The target is a PTS EIIA type-2 domain-containing protein from Enterococcus.

Target sequence: MDIGQLIDERFILFDEQIRTKEELFTQASVLFESSGVISNIKKYKNDLFRREKQTSTGIEDHFGIPHAKSKAVLRPAIAFVKSSPITDYQAIDGTAVTYSFVIAVPEKSTDDHLIILSNLARLLMHEGFRNAVKKAEDASDIINNIQSNQSEKREPV

Starting minibinder: RRRRRGRSGDDEAEDAAAIARLERLYRVLLRRHRVLRRNWRRRKERLLRSGKATPAALARMAAYGRRLEAFFAIIRADYEASVNVYLQ

Predicted starting complex, target first:
């Protein structure tokens, strides 16, 4: 499953007013609901928090991949959010998550879930991809970066 | 969680098939992770022996290893949680 098939310009937000994990999860849920990806903002947002309590989804270098399987999700999708540094959402290296790929997956499609995570991890292992995300100024920059790096390229490192 | 009430034999068969499919996928991802970890360790050793190990190069190598383990920890946690859903 290609990451580029799961994200489009409606799921991309640049908003420096987002400073907390609560604000991040709320805004991602609103984006998904307005586009018909989820049927219930409160349910999906609660499932994001529940998942985050199990194991942090902050990775490194200001990146995070908050995600949830939820009965509220009608189809798989990925949102991208560039926020202010979120101090209550830290990556493993202590950096505050600023670049989030928020993943929505229907509860009964767990195979797609692990595949999506694996494919996104492959992209995020590449320094060039991460640097392009950090330099991105609008939604088309994000979409173009994903498309140029996702075609049948080799494994990271 | 070990028990479900009111489930039919057809539901149990579907759950078993789903668990088996998920386990097969997880084993592939685990094998891939072990290969990547081994390759990373060998690259780190070569860097250290090369005499070209600047502090920046060592920091990038360490960061790569942390990212590799962080992503797999997430995948493992999600695999385990997914299996638990079917066992409830």
């Amino acid at each position: 499953m290609d990451i580029g098939q799961l994200i489009d310009e409606r799921f991309i937000l640049f908003d420096e007013q987002i400073r907390t994990k609560e604000e991040l999860f709320t805004q991602a849920s609103v984006l998904f609901e307005s586009s018909g990806v989820i049927s219930n903002i409160k349910k999906y947002k609660n499932d994001l928090f529940r998942r985050e309590k199990q194991t942090s989804t902050g990775i490194e270098d200001h990146f995070g991949i908050p995600h949830a399987k939820s009965k509220a999700v009608l189809r798989p999708a990925i949102a991208f959010v560039k926020s202010s540094p979120i101090t209550d959402y830290q990556a493993i290296d202590g950096t505050a998550v600023t670049y989030s790929f928020v993943i929505a997956v229907p509860e009964k499609s767990t195979d797609d879930h692990l595949i999506i995570l694996s494919n996104l991890a492959r992209l995020l292992m590449h320094e060039g991809f991460r640097n392009a995300v950090k330099k991105a100024e609008d939604a088309s920059d994000i979409i173009n970066n994903i498309q140029s790096n996702q075609s049948e390229k080799r494994e990271p490192v | 969680r070990r028990r479900r009430r009111g489930r039919s034999g057809d539901d149990e068969a579907e759950d078993a098939a789903a668990i088996a499919r998920l386990e097969r996928l997880y084993r592939v991802l685990l094998r891939r992770h072990r290969v990547l970890r081994r390759n990373w360790r060998r690259r780190k050793e070569r860097l250290l022996r090369s005499g070209k190990a600047t502090p920046a190069a060592l920091a990038r190598m360490a960061a790569y290893g942390r990212r590799l383990e962080a992503f797999f920890a997430i995948i493992r946690a999600d695999y385990e949680a997914s299996v638990n859903v079917y066992l409830q």

Every structure and binding effect described here is a computational prediction, not a measurement.

What happens with R to N at binder position 32 and F to V at position 71? The variant is predicted to bind far worse than the starting design. Originally, R32 hydrogen-bonds to target S118, and F71 fills a hydrophobic patch formed by target I59, I65, A121, L124 and M125. Valine is probably too small for that patch, but the variant cannot be placed reliably on the target, and either substitution could be responsible.

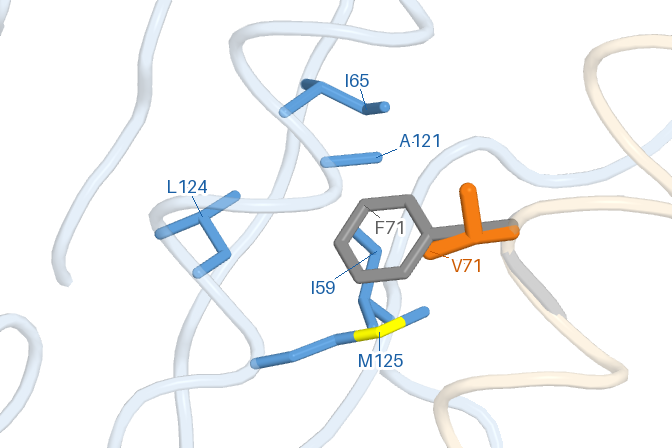
F to V at binder position 71, with the old side chain gray, the new one orange, and target I59, I65, A121, L124 and M125 blue. Throughout, dashed lines are the polar contacts of just the one model drawn; the discussion ignores those that don't recur across predictions.

How about L to V at position 29 with R to H at position 67? This pair scores below the starting design. Position 29 only grazes target L114 and S118 either way. H67 still lies against target E60 and M125, but loses arginine's salt bridge to E60. That loss may outweigh any relief from no longer having a positive charge beside target R130.

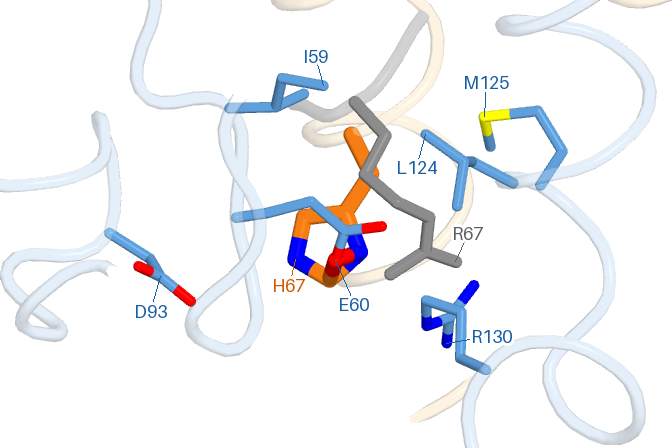
R to H at binder position 67, near target E60, M125 and R130.

Does it help to move the aromatic ring, with F to L at position 71 and I to F at position 75? The move is predicted to impair binding. L71 keeps target I59, A121 and M125 but no longer reaches I65 or L124, while F75 settles against target L117. A ring one helical turn away apparently does not make up for thinner coverage of the hydrophobic patch.

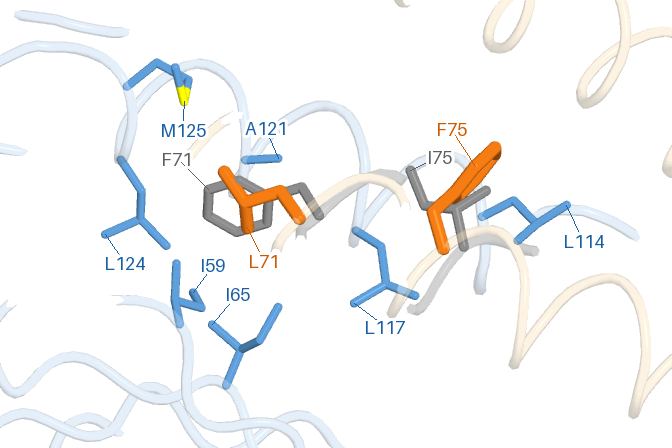
F to L at binder position 71 and I to F at 75, with target I59, I65, L117, L124 and M125.

What do L to K at position 36 and A to V at position 77 do? They come out ahead in the prediction, and this variant becomes the working design. V77 rests against target T55, which alanine only brushed, while position 36 has no lasting target contact in either form. The extra bulk at 77 is the more visible explanation, though lysine may also suit an exposed position better than leucine.

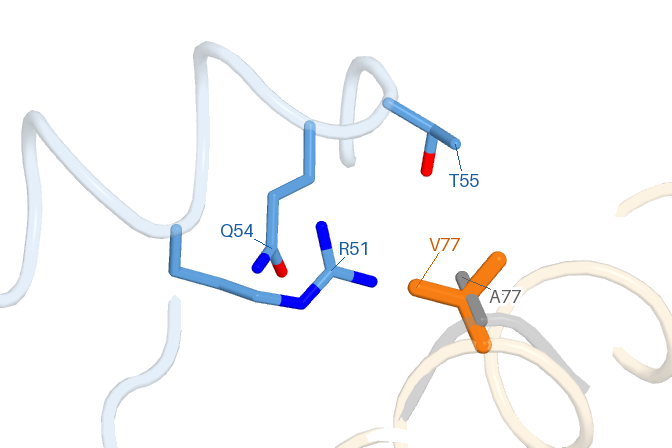
A to V at binder position 77, beside target R51, Q54 and T55.

What if two neighboring arginines change, R to K at position 66 and R to W at position 67? Predicted binding is about the same, so neither is kept. Both positions still touch target E60, but their salt bridges to it disappear. Tryptophan spreads farther, adding target I59, F63 and L124, so new hydrophobic contact may roughly pay for the lost charge pairing.

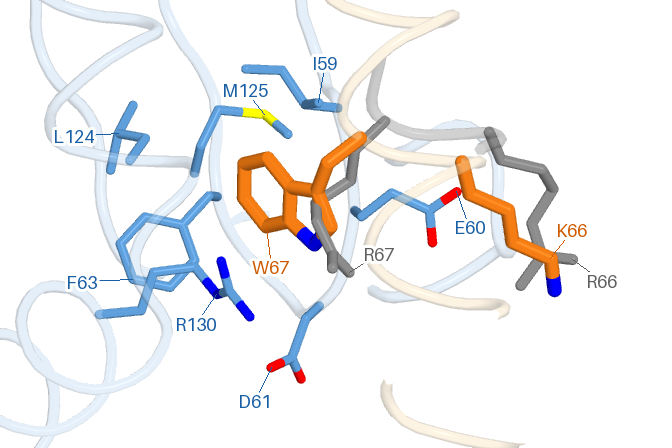
R to K at binder position 66 and R to W at 67, with target I59, E60, F63, L124, M125 and R130.

How does the design fare with K back to L at position 36 and Y to Q at position 64? It falls far behind the working design in the prediction. Y64 leans on target M125, whereas glutamine hardly reaches it, and position 36 stays clear of the target. Aromatic rings pair well with methionine, so losing the ring is a plausible cost, although undoing K36 may contribute too.

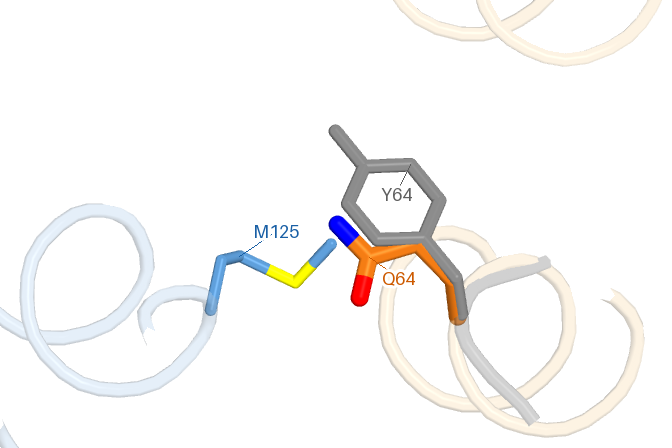
Y to Q at binder position 64, next to target M125.

What comes of A to G at position 63 and A to N at position 81? The variant is predicted to bind better, and both substitutions join the working design. N81 makes a hydrogen bond to target Q54 where alanine had no stable contact, and binder V77 now meets target R51. Position 63 only skims target E60 before and after. The new hydrogen bond is the likelier source of the gain, though it is not tested separately.

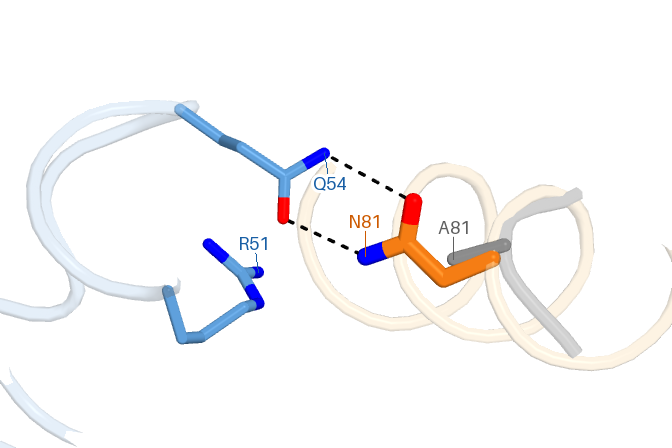
A to N at binder position 81, with target R51 and Q54.

And L to H at position 29 together with I to L at position 74? This variant scores far below the working design. H29 trades a hydrophobic contact with target L114 for a hydrogen bond to S118. L74 keeps target I65 but shifts from T57 toward I59 and L117. Elsewhere, binder L25 loses target I115, and binder D78 sits less snugly against target R51. A polar group beside a greasy surface, or different branching at 74, could be disturbing the surrounding fit.

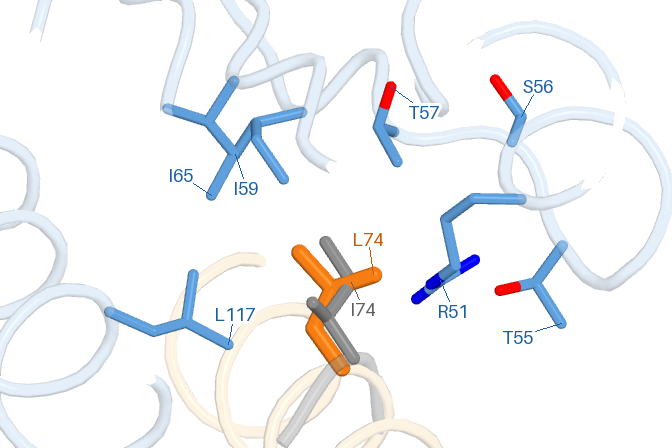
I to L at binder position 74, among target T57, I59, I65 and L117.

Does Y to H at position 86 matter? The prediction is essentially unchanged, and tyrosine stays. Y86 lies against target K108, while histidine makes only glancing contact with target T110. The contact with K108 therefore seems to contribute little.

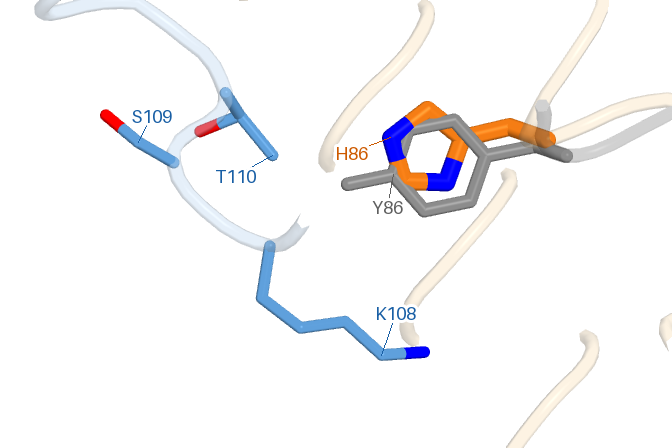
Y to H at binder position 86, near target K108, S109 and T110.

What about R to E at position 32 with Y to H at position 64? Together they are predicted to impair binding. Histidine keeps the contact with target M125, and neither arginine nor glutamate at 32 holds a steady contact here. The contacts do not explain the result, though reversing a charge could affect longer-range attraction or the binder's own helices.

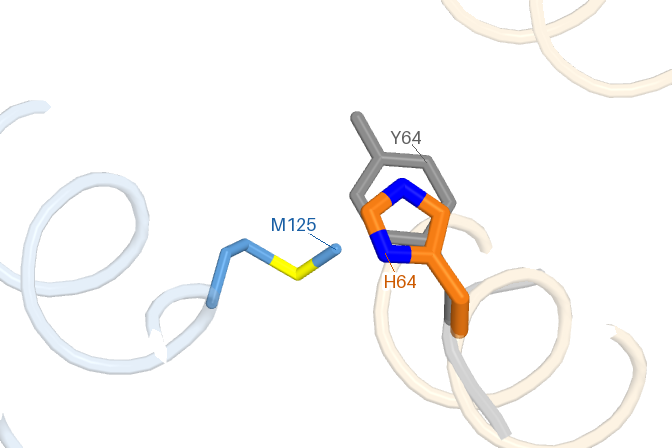
Y to H at binder position 64, beside target M125.

What is the effect of L to K at position 22? The variant comes out level in the prediction and is not carried forward. Leucine only grazes target L114. Lysine forms a salt bridge with target D112, but also approaches the positively charged target K69, so attraction and repulsion may cancel.

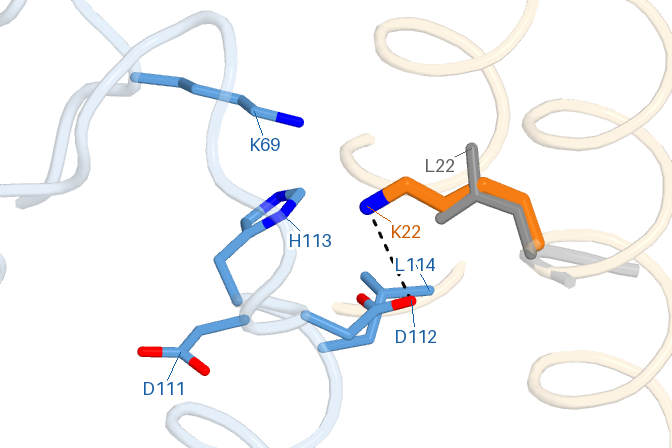
L to K at binder position 22, with target K69, D112 and L114.

How do A to L at position 18 and L to I at position 29 compare with the working design? The pair is predicted to bind worse. Position 18 has no persistent target contact either way, I29 still meets target L114, and binder I75 gains target L117. Nothing in these contacts accounts for the decline. One possibility is that isoleucine, which branches close to the backbone, suits this helix less well.

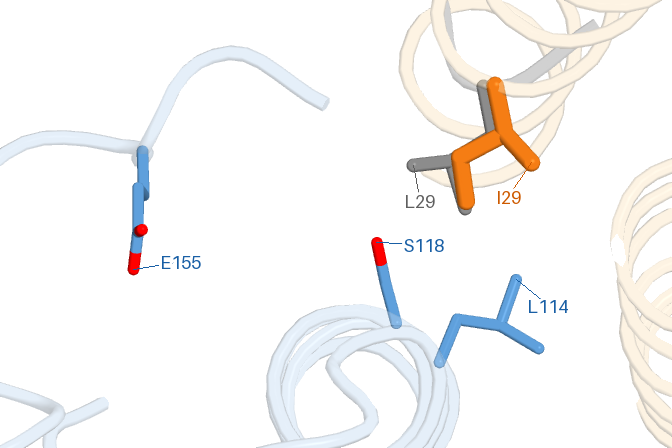
L to I at binder position 29, near target L114 and S118.

What does V to Y at position 85 do? It is predicted to improve binding and becomes part of the working design. Valine touches target K108, whereas tyrosine lies against E107. Binder R21 and L22 also gain contact with target T110, and binder R66 with target I92. As the only substitution, Y85 earns the credit, perhaps because its larger ring fits this target loop better and subtly reseats the binder.

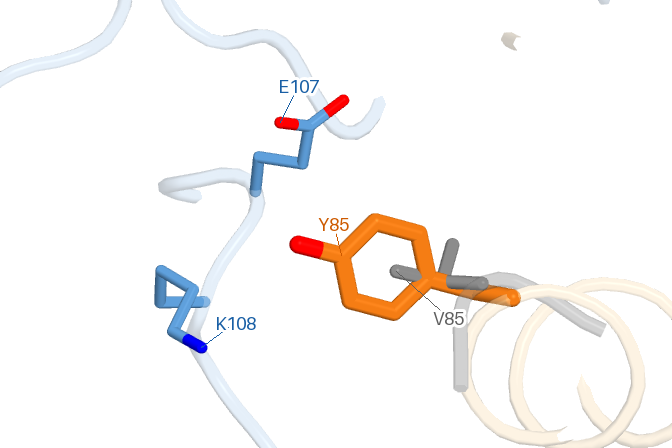
V to Y at binder position 85, with target E107 and K108.

What happens when Y to H at position 64 is made alone? It scores about level with the working design, which keeps Y64. Both rings rest against target M125, so histidine seems an adequate stand-in. This points to R to E at position 32 as the cause of the earlier paired loss, with the caveat that the design has since acquired Y85.

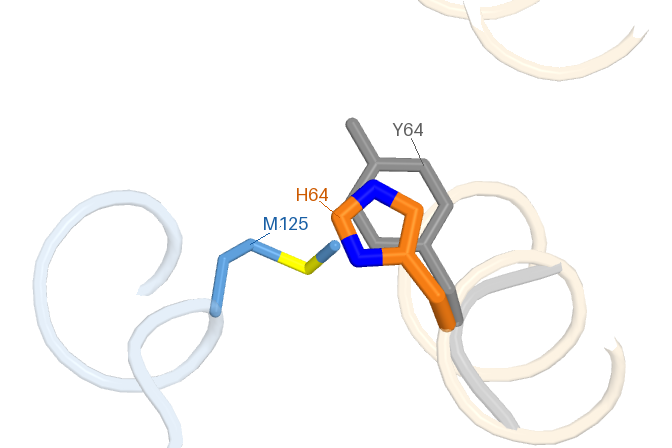
Y to H at binder position 64, shown with target M125.

And Y to L at position 64? Leucine comes out behind in the prediction. It still contacts target M125, and binder L25 gains target D111, so no lost contact explains the drop. With histidine tolerated and glutamine part of a large loss, the position appears to prefer a flat aromatic ring over hydrophobicity alone.

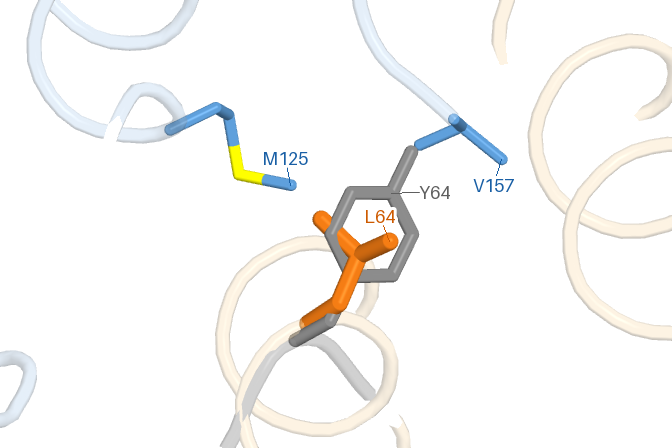
Y to L at binder position 64, with target M125 and V157.

What follows from R to H at position 32 and S to Y at position 82? The variant is predicted to bind far worse. Serine only brushes target K69, while tyrosine presses against K69, T110, H113 and L114 and hydrogen-bonds to H113. H32 makes a faint contact with target P156, and binder K36 gains a salt bridge to target E155. However, binder R21, R66 and I74 lose target T110, I92 and L117, respectively. The bulky ring may wedge the binder out of position, though losing R32 could also be costly.

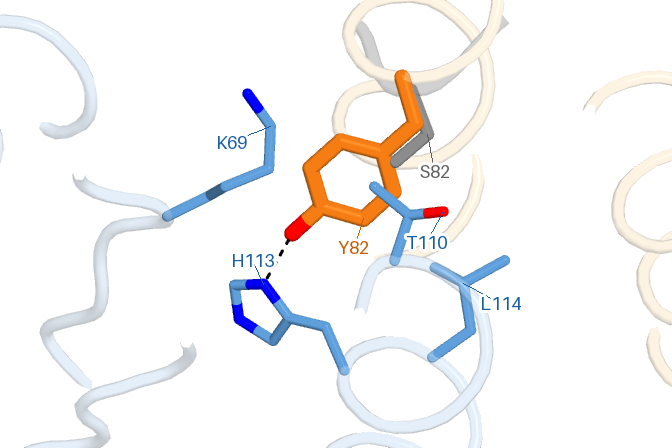
S to Y at binder position 82, among target K69, T110, H113 and L114.

The best design overall is the working design that took on Y85. It carries L to K at position 36, A to G at 63, A to V at 77, A to N at 81 and V to Y at 85. It is predicted to bind far better than the start, and its interface is modelled with confidence.

Final sequence: RRRRRGRSGDDEAEDAAAIARLERLYRVLLRRHRVKRRNWRRRKERLLRSGKATPAALARMAGYGRRLEAFFAIIRVDYENSVNYYLQ

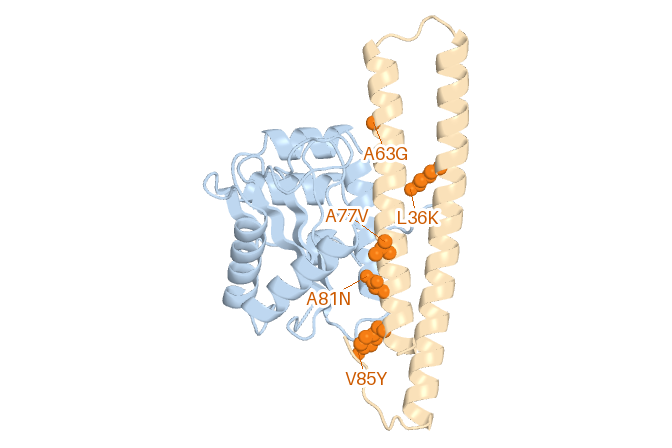
The whole final complex, with the target pale blue, the binder pale orange, and side chains that differ from the start as orange spheres.

Against this target, the predictions favor a hydrophobic center carried mainly by the binder's second helix. That means a large aromatic at 71 for target I59, I65, A121, L124 and M125, isoleucine at 74 for target T57, I65 and L117, and an aromatic ring at 64 for target M125. From the first helix, leucines at 25 and 29 cover target L114, I115 and S118. Apart from position 64, these preferences rest on paired substitutions or on modelled contacts alone.

Around that center, the favored design has matched polar partners. Binder R66 and R67 form salt bridges with target E60, although lysine and tryptophan together do about as well. Binder D78, never varied, pairs with target R51 and H67. The predicted gains all involve the later part of the second helix: valine at 77 near target R51, asparagine at 81 bonding to target Q54 and, most clearly, tyrosine at 85 against target E107.

The predictions argue against removing the ring at 64 and, less directly, against shrinking 71, replacing the leucine at 29 or crowding 82. Arginine also looks worth keeping at 32, since every variant that replaces it falls behind, even where it has no steady target contact. An added salt bridge or hydrogen bond is no guarantee of better predicted binding, especially when it brings like charges together or comes at the expense of existing contacts.